# Fitting a nanobody to a nitrite reductase subunit

How do you grip a surface on which nonpolar patches, charged side chains and exposed backbone lie side by side? Covering the nonpolar parts releases water, but any polar group buried along the way needs a new partner. That was the problem posed by this site on the small subunit of NAD(P)H nitrite reductase from an Acidimicrobiales bacterium.

Here is the target: MSRWIRVVPTDDLIEGRGVCGLVGESCVAVFRLPGGSFAAVGGIDPRSGANVMAHGLTGSVEVDGQDVAFVASPLDKHRYRLDTGDALASDEPGLGCWPFRVVDDIVEVAAAVGEWVAPGPVVG

And here is the starting binder, a nanobody of 113 residues: DVQLQASGGGSVQAGGSLRLSCVASQNDLELFVLGWYRQVPGSQRERVALIFFGTITYAGSVEGRFTISRDNAKNSIYLQMNNLKPEDSAVYYCRANGPKSYWGQGTQVTVSS

Backbone model:
Amino acid sequence: MSRWIRVVPTDDLIEGRGVCGLVGESCVAVFRLPGGSFAAVGGIDPRSGANVMAHGLTGSVEVDGQDVAFVASPLDKHRYRLDTGDALASDEPGLGCWPFRVVDDIVEVAAAVGEWVAPGPVVG
Amino acid sequence: DVQLQASGGGSVQAGGSLRLSCVASQNDLELFVLGWYRQVPGSQRERVALIFFGTITYAGSVEGRFTISRDNAKNSIYLQMNNLKPEDSAVYYCRANGPKSYWGQGTQVTVSS
């Protein structure tokens, strides 16, 4: 069971500038990548807890012979891969990633079913 | 929480083949970036293959030799590994990556020359 949340028209996405959206209860940052693709990663900087990643500086770096797009936290420049949300430099916590699709020129992002239905004391 | 159980590892001579399997406890795997990673002791886990709704990517070192696939009826993903080389020796982990990341326990692959 999945919900697709309309986040941003593709025409409103500029390379290097993310857009923050609320997907379920999660803050998600959506980026346009070089080559016209997109990425959806967590908006919360895991090191500070601040919802700042949509404002991070993007770039690319070569990993294993392939260019990997990243976003750097505007607070401490710690870099995260845009394809997986993983931290580049270590096994530290990443941003997470969300599935996305483009429907009628709108980027839609899915709430993760497992996260929404996972057991908790409040929601059962 | 997604629980993942990886299997299919073992020892094989160079040039051989193995098929890894990963069974998930959740039935909505299509909402995750599914993949296989591998790790040699002392190194970071490296991405081997990813599958995400209609898109499959491979690490350059395995492209053409490895094939990731999914069987939704069995709630499983697979990695077919052909023409194995000693440098493919590692612990292989399956992953369901989304807002949170869930990992299988790993399965050892050993390729002797």

All the structures and binding outcomes that follow were predicted by computer, and none was measured. Residues are numbered sequentially along each chain, without an antibody numbering scheme.

In the starting model, the binder's CDR1 loop lay against target Ser2 and Val113, CDR2 touched target Pro99, and CDR3 reached target Thr84, Asp86, Cys97 and Trp98. Each round mutated the binder and compared the result with the best version so far, which I'll call the working design.

## Round 1: Leu31Glu

The predicted effect of Leu31Glu, in CDR1, was a decrease in binding. The leucine had rested on target Ser2 and Val113, whereas the variant could not be placed with confidence. A carboxylate is costly to strip of water, and probably suited that spot beside a valine poorly. We stayed with the starting design.

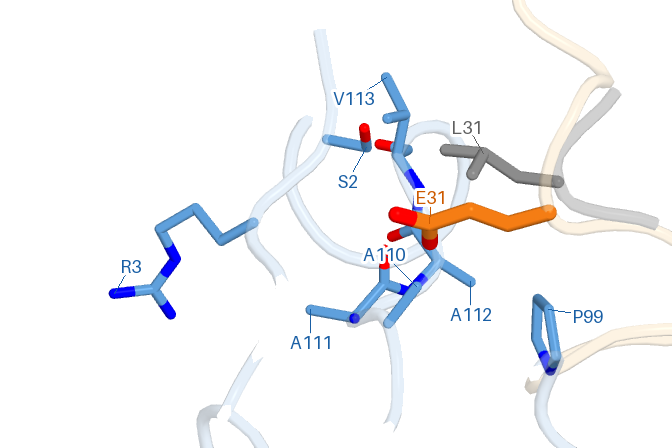
Leu31Glu laid onto the earlier pose near target Ser2 and Val113, with the old side chain gray, the new one orange and target residues blue. Only one of the repeated predictions is pictured each time, with dashes for its possible hydrogen bonds; the text counts only contacts that most of the models share.

## Round 2: Asp28Glu and Gly98Arg

Together, Asp28Glu in CDR1 and Gly98Arg in CDR3 were predicted to disfavor binding strongly, and were dropped. The aspartate had leaned on target Val113, while the glycine had made a backbone-to-backbone hydrogen bond with target Cys97. No reliable complex emerged. Arginine may have crowded that close approach, though the longer acid could share the blame.

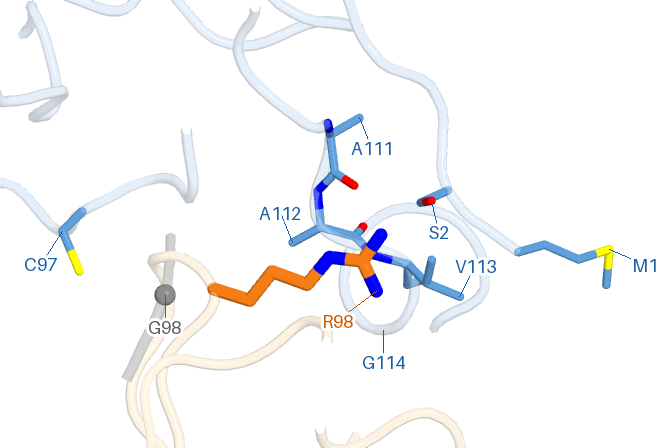
Gly98Arg overlaid on the earlier pose, near target Cys97 and Ala112.

## Round 3: Asn97Ser

Computed against the working design, Asn97Ser in CDR3 was strongly negative for binding. The asparagine had hydrogen-bonded to the backbone of target Thr84, and with serine the binding mode became uncertain. Serine is polar too, but perhaps too short to span the gap. Asparagine stayed.

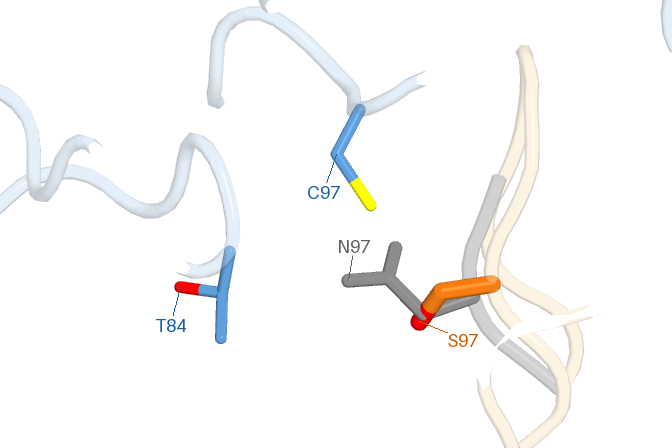
Asn97Ser superimposed on the earlier pose, beside target Thr84 and Cys97.

## Round 4: Pro99Asp

For Pro99Asp, also in CDR3, the prediction was a large decrease in binding. The binder's proline had packed against target Trp98 and Ala112, and its replacement left no trustworthy pose. Proline both stiffens a loop and offers a nonpolar ring, so aspartate plausibly gave up two advantages at once. It was discarded.

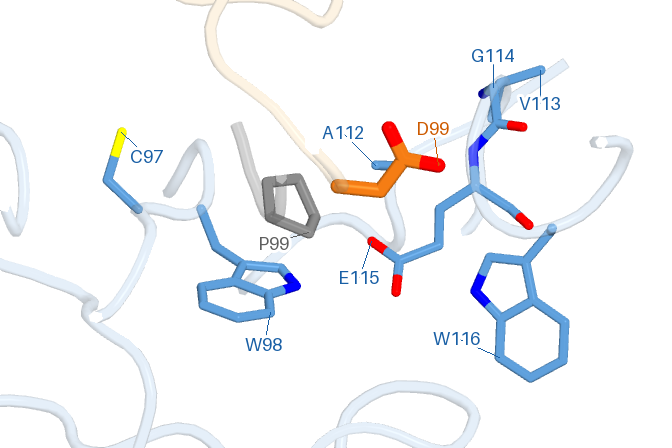
Pro99Asp laid onto the earlier pose, near target Trp98 and Ala112.

## Round 5: Arg95Leu and Pro99Val

Arg95Leu and Pro99Val, both within CDR3, were expected to disfavor binding heavily and were not kept. The arginine had formed a salt bridge with target Asp86, and the proline had sat against target Trp98 and Ala112. The variant had no dependable placement. Leucine cannot pair with an acid, and valine lacks proline's ring, so either change could have been responsible.

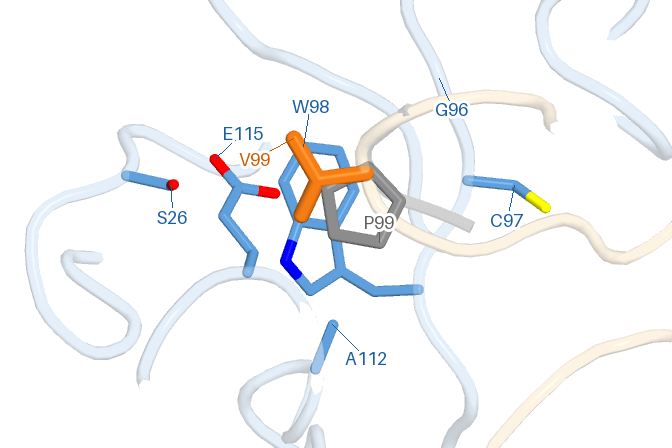
Pro99Val overlaid on the earlier pose, near target Cys97, Trp98 and Ala112.

## Round 6: Asn97His and Gly98Ser

The computed comparison for Asn97His with Gly98Ser was sharply negative for binding. These CDR3 neighbors had held the backbone of target Thr84 and Cys97, respectively, and the new pair gave no convincing complex. Even a small side chain can hinder a turn that relies on glycine, but this round alone could not separate the mutations. We kept neither.

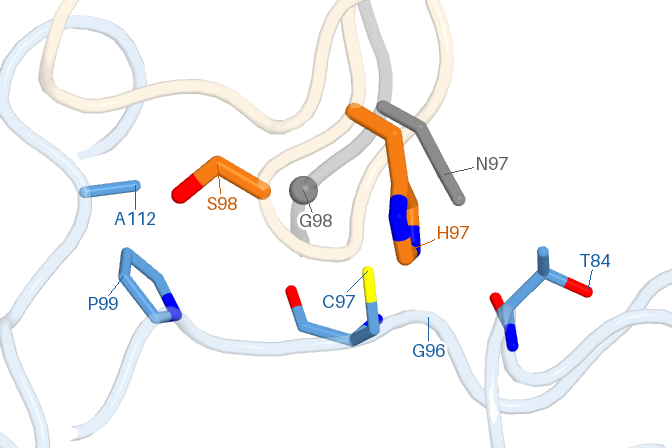
Asn97His and Gly98Ser superimposed on the earlier pose, near target Thr84, Gly96 and Cys97.

## Round 7: Leu50Ile and Asn97Ile

With Leu50Ile in CDR2 and Asn97Ile in CDR3, predicted binding fell steeply. The leucine had only grazed target Thr84, while the asparagine had bonded to its backbone. Afterwards the pose was unreliable. Isoleucine's branched, nonpolar side chain seems the likelier problem at binder position 97, although it was not tested alone. Both were set aside.

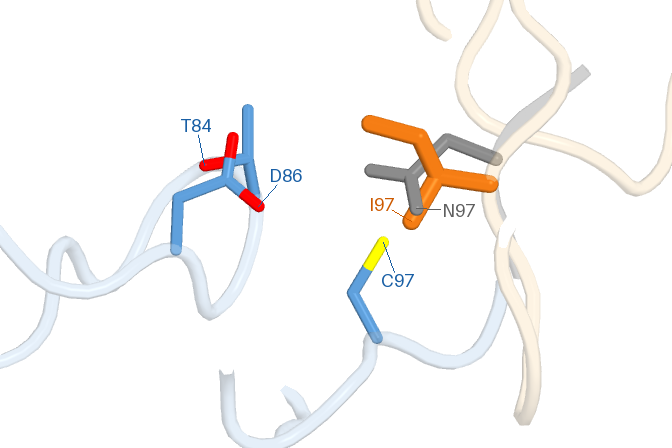
Asn97Ile with target Thr84, Asp86 and Cys97.

## Round 8: Phe52Leu

Phe52Leu, within CDR2, was predicted to favor binding. The phenylalanine had packed on target Pro99, whereas leucine just brushed target Asp83. Those contacts don't explain the gain, though a smaller side chain may have let the loop settle more comfortably. This became the working design.

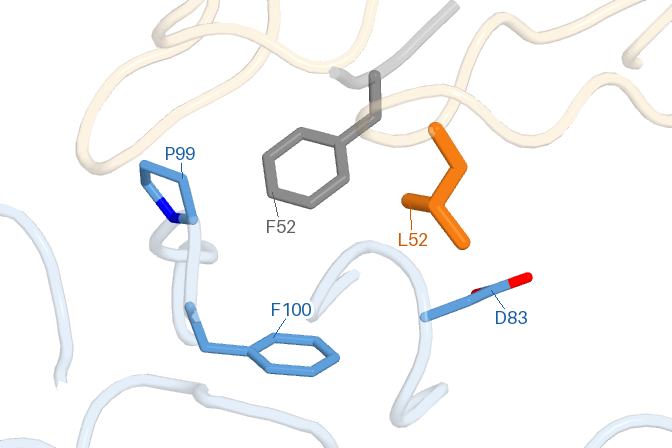
Phe52Leu with target Asp83, Pro99 and Phe100.

## Round 9: Asn97Pro and Ser101Arg

Against the new working design, Asn97Pro and Ser101Arg in CDR3 were computed to be very unfavorable. The asparagine had bonded to target Thr84 and packed on target Cys97, while the serine had no lasting contact. The variant could not be positioned reliably and was dropped. Proline donates no hydrogen bond and restricts the backbone, making it the more natural suspect.

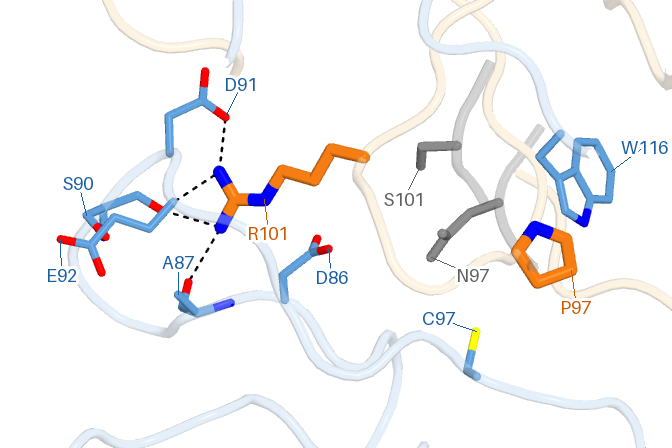
Asn97Pro and Ser101Arg with target Asp86, Ser90, Cys97 and Trp116.

## Round 10: Gly98Lys and Lys100Arg

The predicted change for Gly98Lys with Lys100Arg, again in CDR3, was a large decrease in binding. The glycine had paired with the backbone of target Cys97, and the original lysine had no regular partner. No credible pose remained. Since lysine to arginine preserves charge, I would suspect the lost glycine first. Neither mutation went forward.

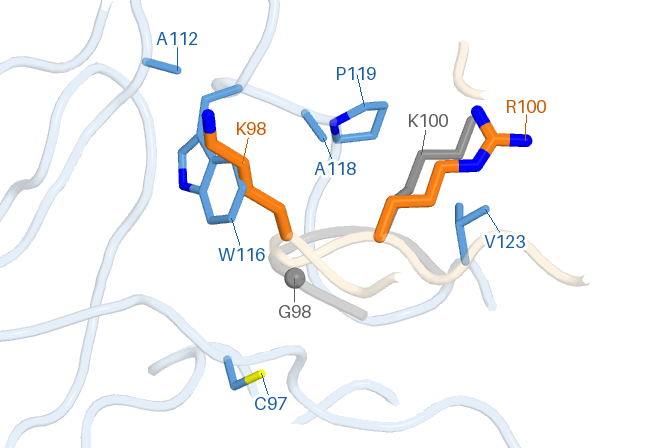
Gly98Lys and Lys100Arg laid onto the earlier pose, near target Cys97, Ala112 and Trp116.

## Round 11: Leu31Ser and Pro99Leu

Leu31Ser in CDR1 and Pro99Leu in CDR3 were modelled as strongly disfavoring binding. The original residues had packed on target Ser2 and Trp98, respectively, and the variant's placement was uncertain. Serine offers less packing surface, and leucine cannot constrain a loop as proline does, so both may have contributed. The working design stood.

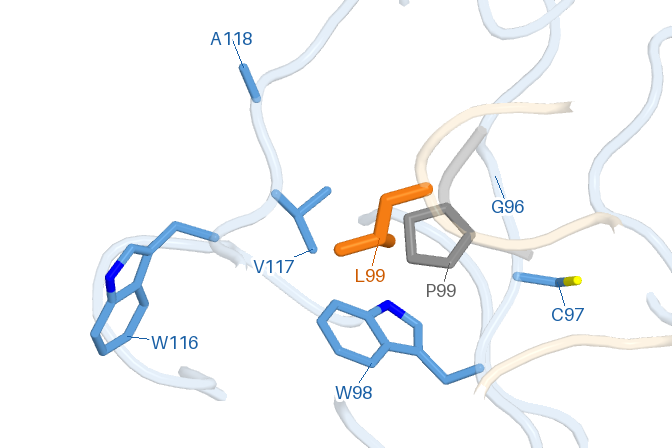
Pro99Leu with target Cys97, Trp98 and Trp116.

## Round 12: Thr57Gln and Tyr58Thr

Computed against the working design, Thr57Gln and Tyr58Thr in CDR2 were positive for binding, and both were kept. The old threonine had no consistent contact, but the longer glutamine lightly touched target Arg81 and Asp83, a reasonable setting for an amide. Binder position 58 grazed target Gln66 before and after. The pose also shifted, bringing binder Phe53 onto target Cys97, so the benefit may have been indirect.

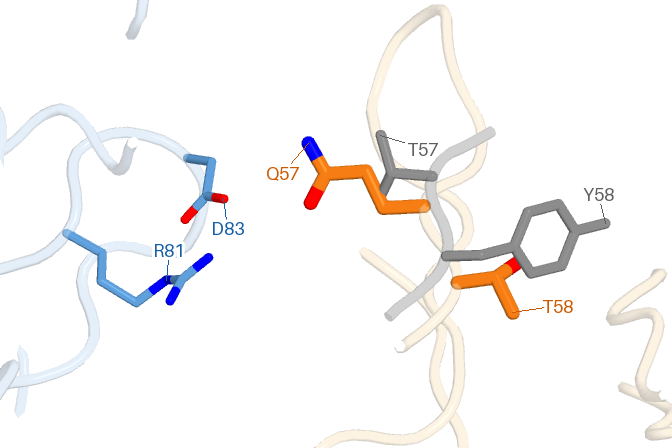
Thr57Gln and Tyr58Thr with target Arg81 and Asp83.

## Round 13: Leu50Val and Gly98Phe

For Leu50Val in CDR2 with Gly98Phe in CDR3, the prediction was a large drop in binding. Valine lost the leucine's light touch on target Thr84. Phenylalanine packed on target Trp98, Pro99 and Ala110 through Ala112, but the glycine's backbone bond to target Cys97 was gone.

The pose moved. Binder Arg47 gained a salt bridge with target Asp83, and binder Gly60 a backbone hydrogen bond to target Asp64, while binder Phe53 left target Cys97. All those new contacts apparently failed to make up for the old fit, and the pair was rejected.

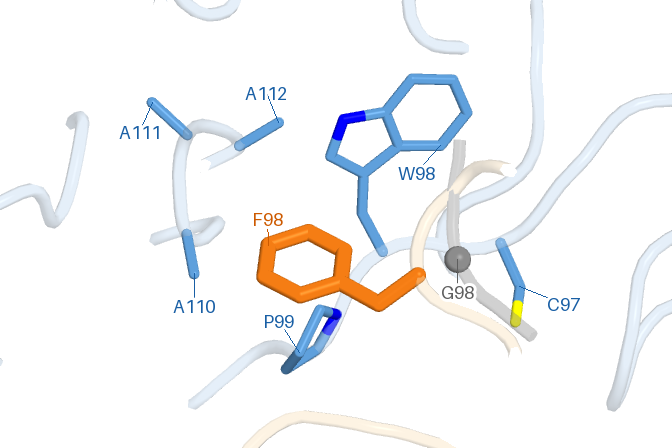
Gly98Phe with target Cys97, Trp98, Pro99 and Ala110 through Ala112.

## Round 14: Leu52Asn and Gly54Glu

Leu52Asn and Gly54Glu, within CDR2, were predicted to favor binding and were carried forward. Leucine had skimmed target Asp83 and Thr84, whereas asparagine packed on target Phe100 and hydrogen-bonded to its backbone. Binder position 54 had no steady contact either way. The amide's bond is an attractive explanation, but it was not isolated.

The pose shifted too. Binder Leu31 gained target Ala111 and binder Val33 gained target Pro99, while binder Phe53 left target Cys97, Trp98 and Pro99. Binder Glu46 came near the like-charged target Asp64.

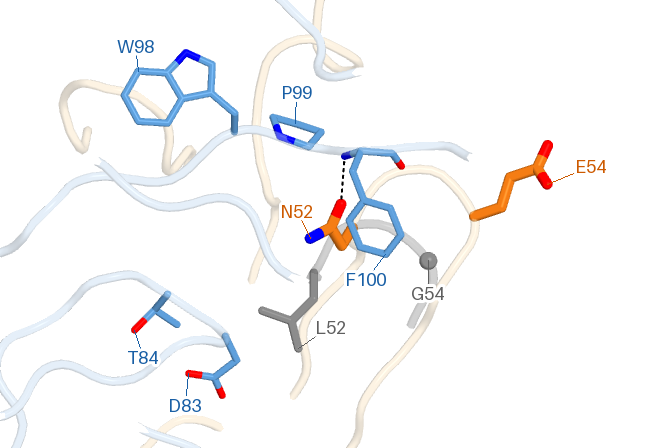
Leu52Asn and Gly54Glu with target Asp83, Thr84, Pro99 and Phe100.

## Round 15: Gln57Thr and Asn97His

The computed outcome of Gln57Thr in CDR2 with Asn97His in CDR3 was essentially flat, so the working design stayed. Threonine gave up a faint contact with target Asp83. Histidine packed on target Thr84 and Cys97 without the asparagine's hydrogen bond, suggesting that a flat, polar side chain could substitute by filling the space. That casts more suspicion on Gly98Ser in round 6, although the surrounding design had since changed.

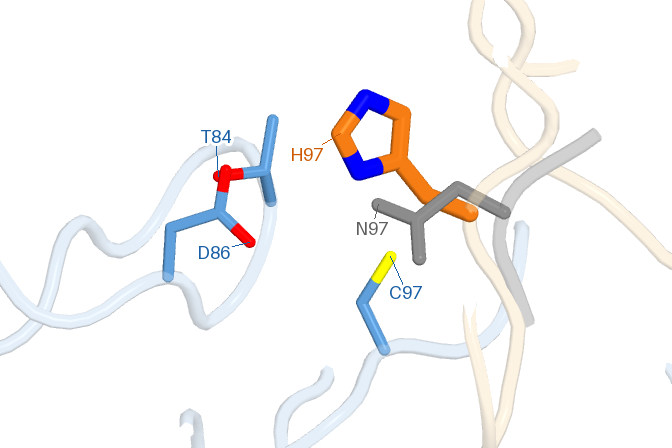
Asn97His with target Thr84, Asp86 and Cys97.

## Round 16: Glu30Asp and Phe53Gly

With Glu30Asp in CDR1 and Phe53Gly in CDR2, predicted binding increased, and both were adopted. The shorter acid kept light contacts with target Pro99 and Ala110 and added target Ser2. Phenylalanine had packed on target Trp4 and Arg101, while glycine only skimmed target Trp4, Pro99 and Phe100. Meanwhile, binder Asp28 gained packing on target Met1 and Ser2, plus a hydrogen bond to the latter's backbone. Trimming bulk may have allowed a closer fit, though neither mutation can claim that alone.

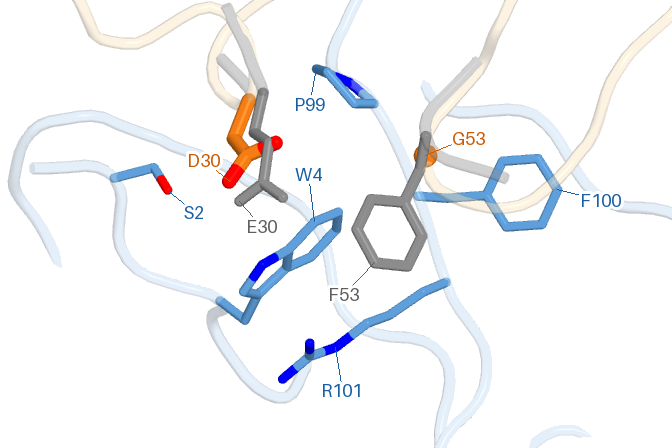
Phe53Gly and Glu30Asp with target Ser2, Trp4, Pro99 and Arg101.

## Round 17: Asn52Gln and Thr58Tyr

Asn52Gln and Thr58Tyr, both in CDR2, were predicted to disfavor binding strongly and were not kept. Glutamine packed on target Pro99 and Phe100 but lacked the asparagine's backbone bond, perhaps because the extra methylene misplaced its amide. Tyrosine lost the threonine's slight contact with target Gln66. Binder Glu46 and Glu54 also stopped packing on target Asp64 and Arg101, respectively. Either mutation could have disturbed the fit.

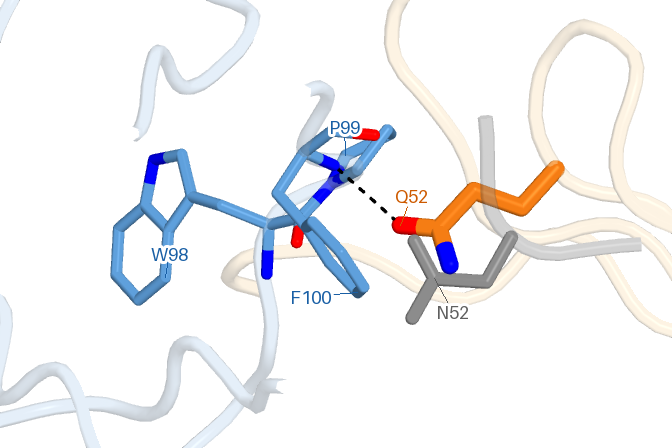
Asn52Gln with target Trp98, Pro99 and Phe100.

## The final design

The best design overall came from round 16: DVQLQASGGGSVQAGGSLRLSCVASQNDLDLFVLGWYRQVPGSQRERVALINGETIQTAGSVEGRFTISRDNAKNSIYLQMNNLKPEDSAVYYCRANGPKSYWGQGTQVTVSS

It carried Glu30Asp, Phe52Asn (by way of leucine), Phe53Gly, Gly54Glu, Thr57Gln and Tyr58Thr. It was predicted to bind far better than the start, with a confidently modelled interface.

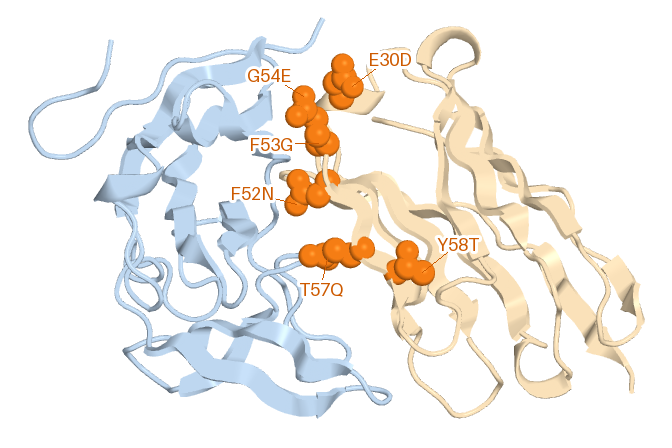
The final complex, with the target pale blue, the binder pale orange and side chains that differ from the start as orange spheres.

So what does this target want? The predictions favored keeping CDR3 intact: binder Arg95 paired with target Asp86, Asn97 bonded to the backbone of target Thr84, Gly98 against the backbone of target Cys97, and Pro99 on target Trp98. Histidine appeared tolerable at binder position 97, but every variant that replaced the glycine or proline fared much worse. The arginine was never tested alone.

Around that core, the predictions favored nonpolar packing from binder Leu31 on target Ser2, Ala111 and Ala112, with binder Val33 resting on target Cys97 and Pro99. Short polar side chains, binder Asp28 and Asn52, met the backbone of target Ser2 and Phe100. At the edge, binder Arg47 engaged target Gln66 and Asp83, although it and binder Glu46 still sat near like charges.

Finally, the predictions argued against an acid at binder positions 31 and 99, serine at 97, and any side chain tried at 98. They leaned toward less bulk at 52, 53 and 58, with the caution that most of those changes came in pairs.